# Mutations in a nanobody modelled against the DRBM domain of ribonuclease 3

The starting design is a 126-residue nanobody (VHH), modelled against the strands and a neighbouring loop of the DRBM domain of ribonuclease 3 from Chlamydia trachomatis serovar A. All structures and outcomes here are computed and may not reflect real binding.

Target sequence: NPKNRLQQFTQQTLKVLPSYKALPWKSEDGSPGYHVQVFVNGDLWGEGFAGSKKEAEKLAAKQALSTHDN

Starting design: QVQLVESGGGLVQAGGSLRLSCAASGRTFIIKGMGWFRQAQGKEREFVATIKLSDGKTYYTNSVKGRFTISRDDATNTVYLQMNSLKPEDTAIYYCAAKQSPYFYYPESEEYYNYWGQGTQVTVSS

Predicted complex (target, then binder):
Amino acid sequence: NPKNRLQQFTQQTLKVLPSYKALPWKSEDGSPGYHVQVFVNGDLWGEGFAGSKKEAEKLAAKQALSTHDN
Amino acid sequence: QVQLVESGGGLVQAGGSLRLSCAASGRTFIIKGMGWFRQAQGKEREFVATIKLSDGKTYYTNSVKGRFTISRDDATNTVYLQMNSLKPEDTAIYYCAAKQSPYFYYPESEEYYNYWGQGTQVTVSS
């Protein structure tokens, strides 16, 4: 679960929790969806786009981990 | 953090021109777009123009197209709004805004902008 992994990472390394912001978004075919951003200490660490908020949050956390963990 | 400071506002007669400046300082490497919003007395704040810093692509609200030009100076982290053919309805407080996301699906939406300046007054008299 990338959200849990991101939380563990930021708590261990930075002593903070990630913050998620969800915005409405439409895919190319006009279907409604969500654009989720995840911030750590006010910095944008990752973004995700999906048809559900939950999935977009997972994608945002996955991107944050890929650029900041390791 | 990023700080934004506007300058260049003032009083000008209709048909005149003004150039607004917005200097960004602090952690400027995290911002991916900079733009301008304005708020007239008694109205909601509205989008004016924005520029994508990676490639210089610009976006404008319809009422200013052909009259206003947004531009940037990469060396100084400054954006400009050249306002020509000014009308009394352009009277407003102009705010500089900056965003961290490189995605410009909704460049006019305030929710995508993370940092805001204090605003500079532009007054256009007849």

Numbering is sequential along each chain and follows no antibody scheme. CDR3 supplies most of the interface, spanning the target's strands from K21 and W25 to E47 and F49. In CDR1, binder R27 forms a salt bridge with target D43. Each candidate is made from, and compared with, the best design so far, called the working design.

## Y to R at position 112

In CDR3, binder Y112 lies against target L23 and H35 and hydrogen-bonds to H35. With arginine here, predicted binding appears greatly enhanced, and this candidate becomes the working design. R112 keeps the L23 contact and the H35 bond, and adds a hydrogen bond to the target's P24 backbone. Its long stem and branched polar tip probably let it serve all these partners at once.

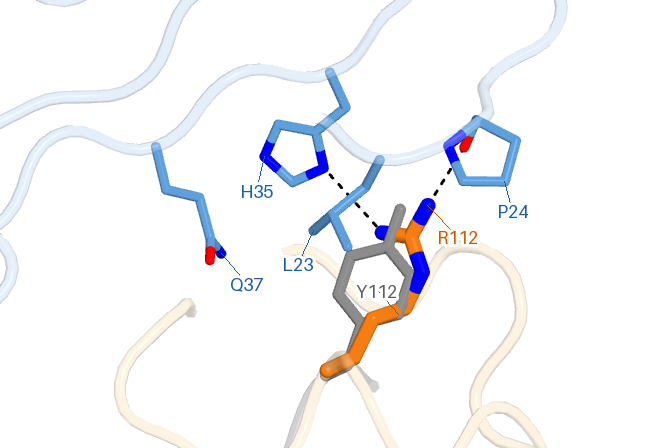
Y to R at position 112 beside target L23, P24 and H35, with the old side chain gray, the new one orange and target residues blue. Throughout, dashed lines are the polar contacts of just the one model drawn; only those that persist from model to model count as bonds in the text.

## S to R at position 101

Binder S101, in CDR3, hydrogen-bonds to target E47. The arginine candidate is predicted to stick far worse than the working design and is dropped. No reliable pose emerges. Although arginine complements glutamate in charge, it may be too bulky here.

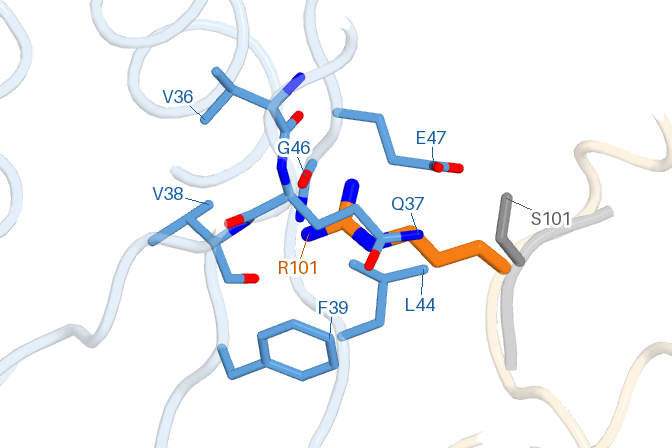
S to R at position 101, overlaid on the working design's pose, near target Q37, L44 and E47.

## Y to V at position 106

In the working design, CDR3 residue Y106 only grazes target P24, W25 and K26. Predicted binding with valine is weaker, so tyrosine stays. V106 makes no lasting target contact, suggesting that even a light touch from the larger ring is useful.

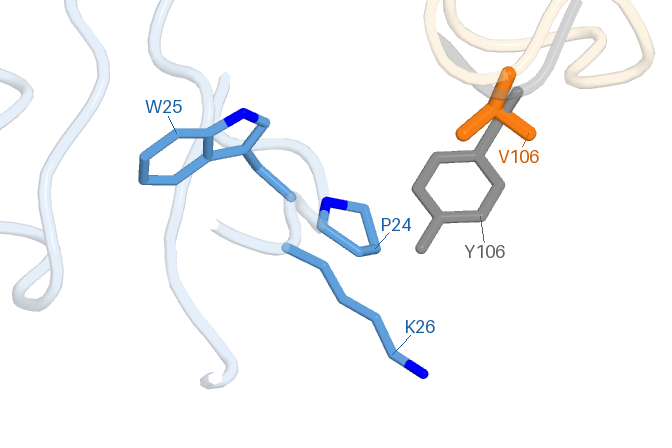
Y to V at position 106, with target P24, W25 and K26.

## I to K at position 30 and P to S at position 102

Binder I30 in CDR1 brushes target D43, and P102 in CDR3 brushes target E47. This candidate ranks about level with the working design for predicted binding and is not adopted. K30 gains a salt bridge to D43 and a hydrogen bond to the target's G42 backbone, while S102 remains marginal. Binder Y106 replaces Y105 against target W25 and bonds to the K26 backbone. Gains and losses may cancel.

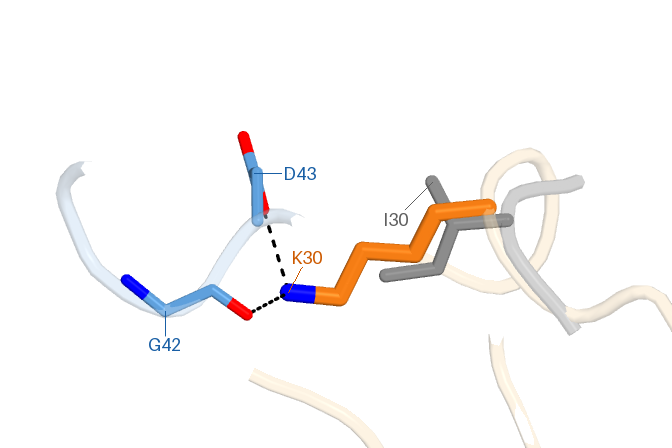
I to K at position 30, with target G42 and D43.

## R to K at position 112

Binder R112 rests on target L23 and hydrogen-bonds to H35 and the P24 backbone. Lysine is predicted to weaken binding sharply and is discarded. The candidate has no dependable pose. Positive charge alone seems insufficient, perhaps because lysine's single amine cannot bridge both partners.

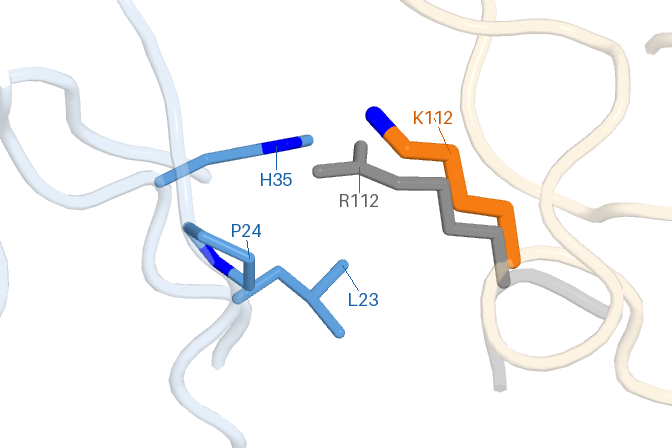
R to K at position 112, with target L23, P24 and H35.

## S to D at position 101 and Y to F at position 106

Binder S101 bonds to target E47, while Y106 skims target P24 to K26. After both mutations, the nanobody is expected to bind much more loosely, and neither is kept. Its placement is uncertain. Aspartate could be crowded or repelled by E47, but its effect cannot be separated from the loss of the tyrosine hydroxyl.

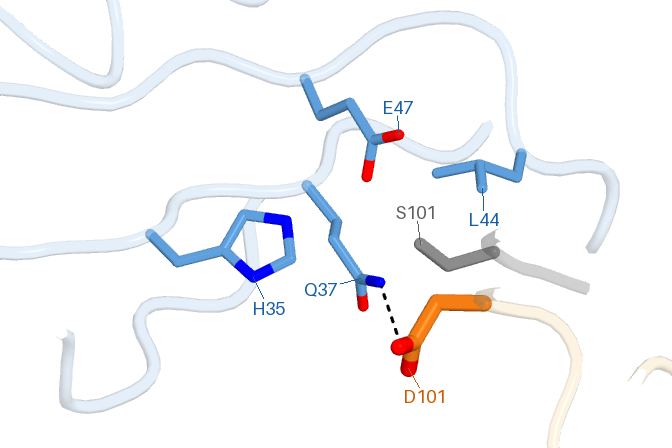
S to D at position 101, with target H35, Q37, L44 and E47.

## Q to L at position 100 and Y to I at position 103

In CDR3, Q100 hydrogen-bonds to the backbone of target G42 and L44 and rests against D43 and L44. Binder Y103 lies on target E47 and F49. With these mutations, modelled binding appears greatly diminished, and the working design stands. I103 retains both contacts, and binder Y106 gains contacts with target W25 and K26, but L100 keeps only its packing on L44. Leucine cannot replace glutamine's hydrogen bonds, a plausible cause that this pair does not isolate.

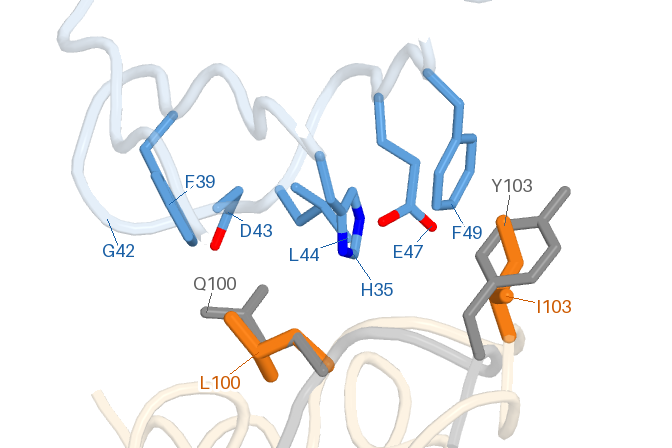
Q to L at position 100 and Y to I at position 103, with target G42, D43, L44, E47 and F49.

## Q to H at position 100 and S to N at position 101

Binder Q100 bonds to the target backbone at G42 and L44, and S101 to E47. The candidate bearing both mutations is predicted to hold the target far less well and is set aside. It settles into no clear pose. Both replacements are polar, so precise reach and shape may matter at one or both positions.

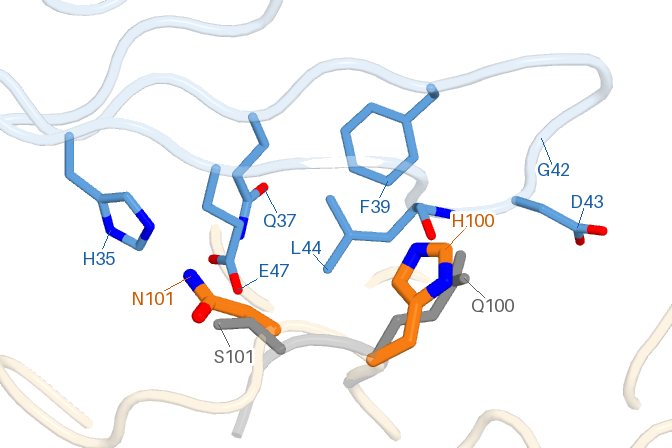
Q to H at position 100 and S to N at position 101, overlaid on the working design's pose, near target G42, L44 and E47.

## S to H at position 101

This mutation replaces the binder hydroxyl that bonds to target E47. Computed binding is much weaker, so serine remains. The pose is again unresolved. Every replacement tried here is larger than serine, consistent with limited room.

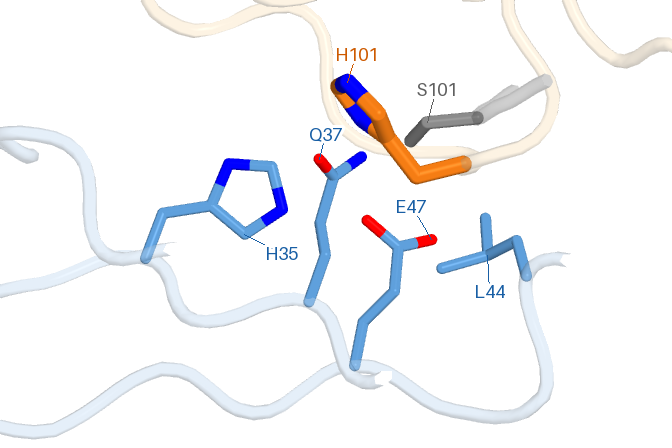
S to H at position 101, with target H35, Q37, L44 and E47.

## Y to K at position 103 and Y to L at position 106

Binder Y103 covers target E47 and F49, and Y106 lightly meets P24 to K26. Against the working design, this candidate ranks far lower for predicted binding and is not retained. No trustworthy pose is available to explain why. Losing both rings may remove useful packing, though either mutation could dominate.

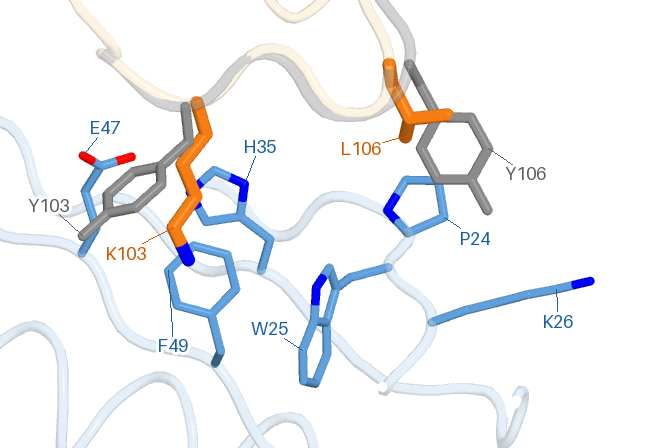
Y to K at position 103 and Y to L at position 106, overlaid on the working design's pose, near target W25, E47 and F49.

## Y to F at position 115

Binder Y115, in CDR3, makes glancing contact with target G42. Phenylalanine leaves predicted binding essentially unchanged and is not carried forward. F115 has no persistent target contact, so the hydroxyl probably contributes little.

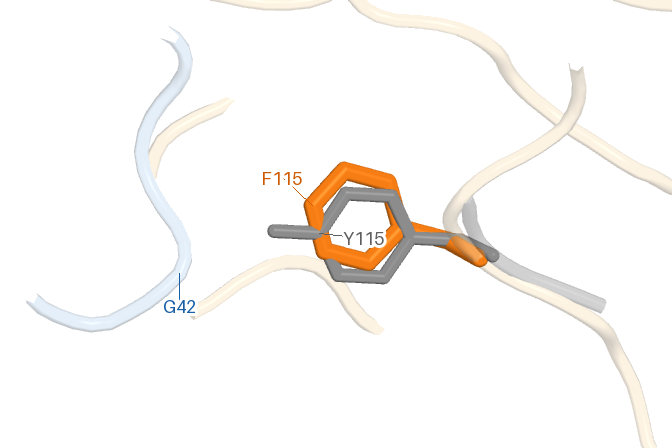
Y to F at position 115, with target G42.

## P to R at position 102 and R to T at position 112

Binder P102 grazes target E47, while R112 engages L23, P24 and H35. After these mutations, the nanobody is expected to bind more loosely, and both are dropped. R102 only brushes target E47 and Q63, T112 scarcely reaches L23, and binder Y105 leaves target W25. The lost hydrogen bonds at position 112 are a likely contributor, though neither mutation is tested alone.

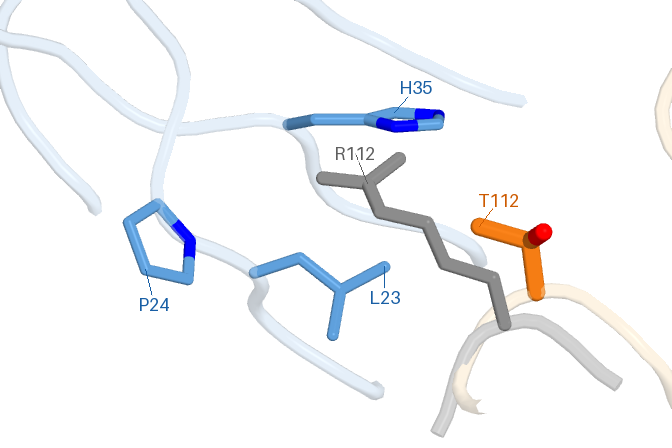
R to T at position 112, with target L23, P24 and H35.

## F to S at position 29

Binder F29, in CDR1, has no stable contact with the target. With serine, predicted binding appears unaffected, and the working design keeps phenylalanine. S29 also makes no stable contact, which probably explains the tolerance.

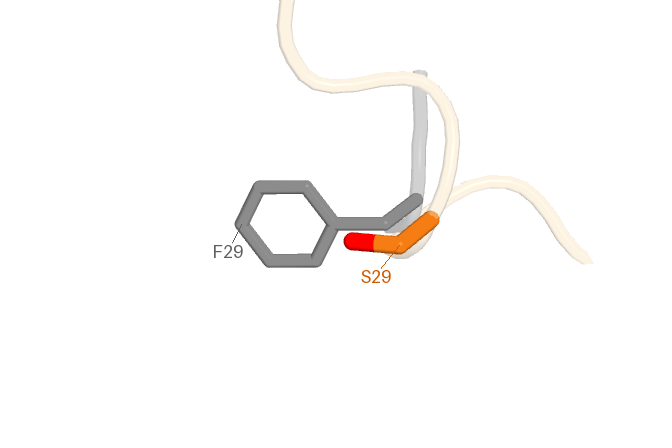
F to S at position 29, with no target residue near enough to draw.

## Y to M at position 103

Binder Y103 sits against target E47 and F49. The methionine candidate is predicted to stick about as well as the working design and does not replace it. M103 keeps only the F49 contact, while binder Y106 gains packing on target W25 and a bond to the K26 backbone. A flexible nonpolar side chain seems adequate here, possibly helped by that adjustment.

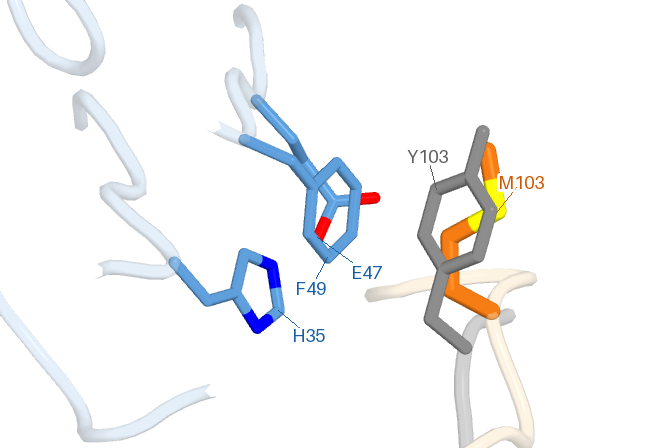
Y to M at position 103, with target H35, E47 and F49.

## E to D at position 111

Binder E111, in CDR3, makes a backbone hydrogen bond with target K21 and leans on L23. Modelled binding with the shorter aspartate is weaker, so glutamate stays. D111 preserves both interactions, and the contacts do not explain the decline.

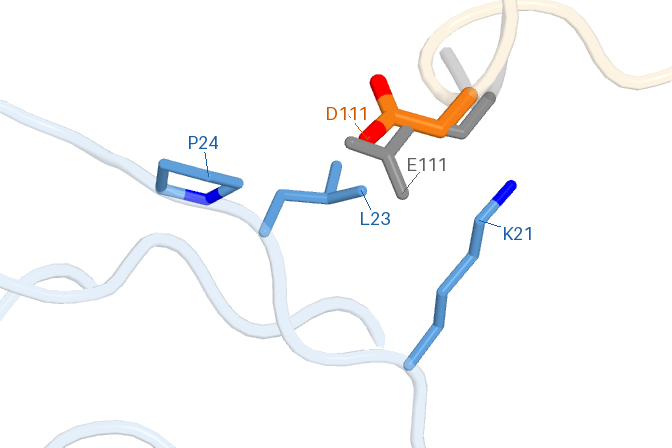
E to D at position 111, with target K21, L23 and P24.

## K to R at position 52 and R to Y at position 112

Binder K52, in CDR2, has no regular target partner, whereas R112 engages target L23, P24 and H35. This candidate ranks far below the working design for predicted binding and is discarded. R52 likewise finds no partner, and Y112 resumes its original contacts without the P24 bond. The earlier single mutation at position 112 points to this reversal as the likely cause.

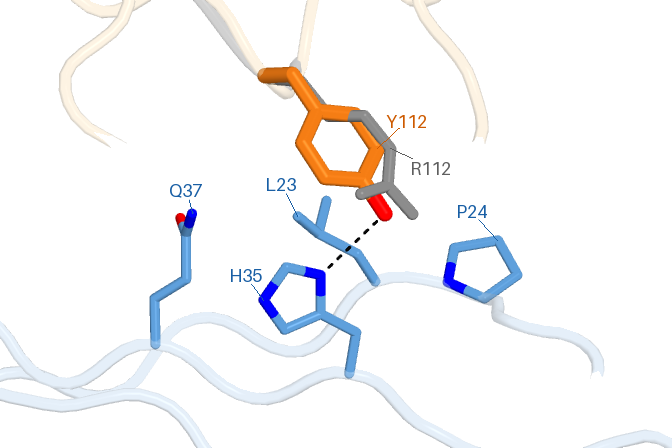
R to Y at position 112, with target L23, P24 and H35.

## F to S at position 29 and N to D at position 114

Binder F29 lacks a lasting target contact, and N114 in CDR3 just reaches target K21 and F39. Together the mutations are predicted to strengthen binding, and both enter the working design. S29 still has no partner, while D114 packs against F39. Since serine alone made little difference, aspartate probably accounts for the gain. Attraction to nearby K21 could help, although no salt bridge is seen.

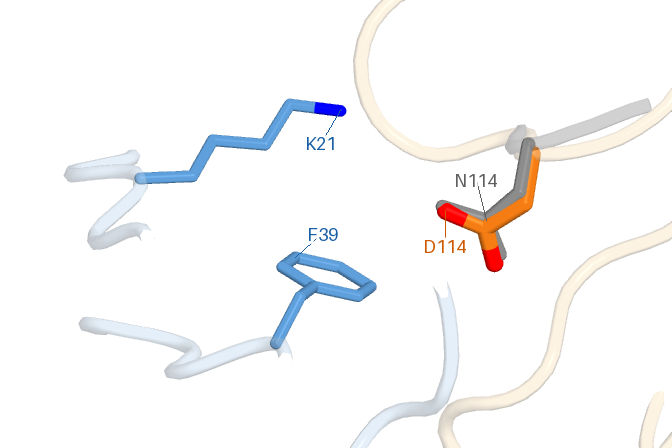
N to D at position 114, with target K21 and F39.

## The final design

The best design overall carries F to S at position 29, Y to R at position 112 and N to D at position 114. It is predicted to bind far better than the starting design, with a confidently modelled interface.

Final design: QVQLVESGGGLVQAGGSLRLSCAASGRTSIIKGMGWFRQAQGKEREFVATIKLSDGKTYYTNSVKGRFTISRDDATNTVYLQMNSLKPEDTAIYYCAAKQSPYFYYPESEERYDYWGQGTQVTVSS

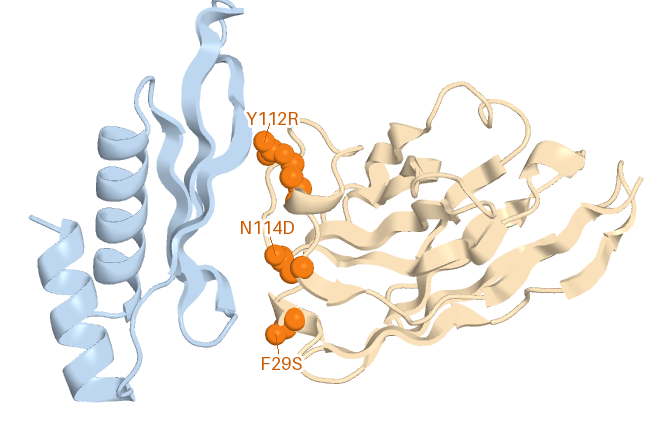
The final complex, with the target pale blue, the binder pale orange and side chains that differ from the start as orange spheres.

## What this target wants from a binder

The predictions favor a CDR3 that combines precise hydrogen bonds with packing across the target's strands. Binder position 112 prefers arginine, which spans target L23, H35 and the P24 backbone. Position 101 favors a small serine facing target E47. Glutamine at 100 appears suited to the target backbone at G42 and L44, though it is never changed alone. Glutamate is preferred at 111, and probably aspartate at 114 beside target F39.

Binder position 103 accepts tyrosine or methionine against target F49, and position 106 favors tyrosine over valine near P24. Binder Y105 on target W25 and F49, and the salt bridge from binder R27 to target D43, are present but untested. Positions 29 and 115 tolerate the mutations tried.

The predictions argue against larger residues at 101, lysine or tyrosine at 112, and shortening the side chain at 111. They also caution against assuming that a conservative mutation is harmless or that an added salt bridge ensures a gain.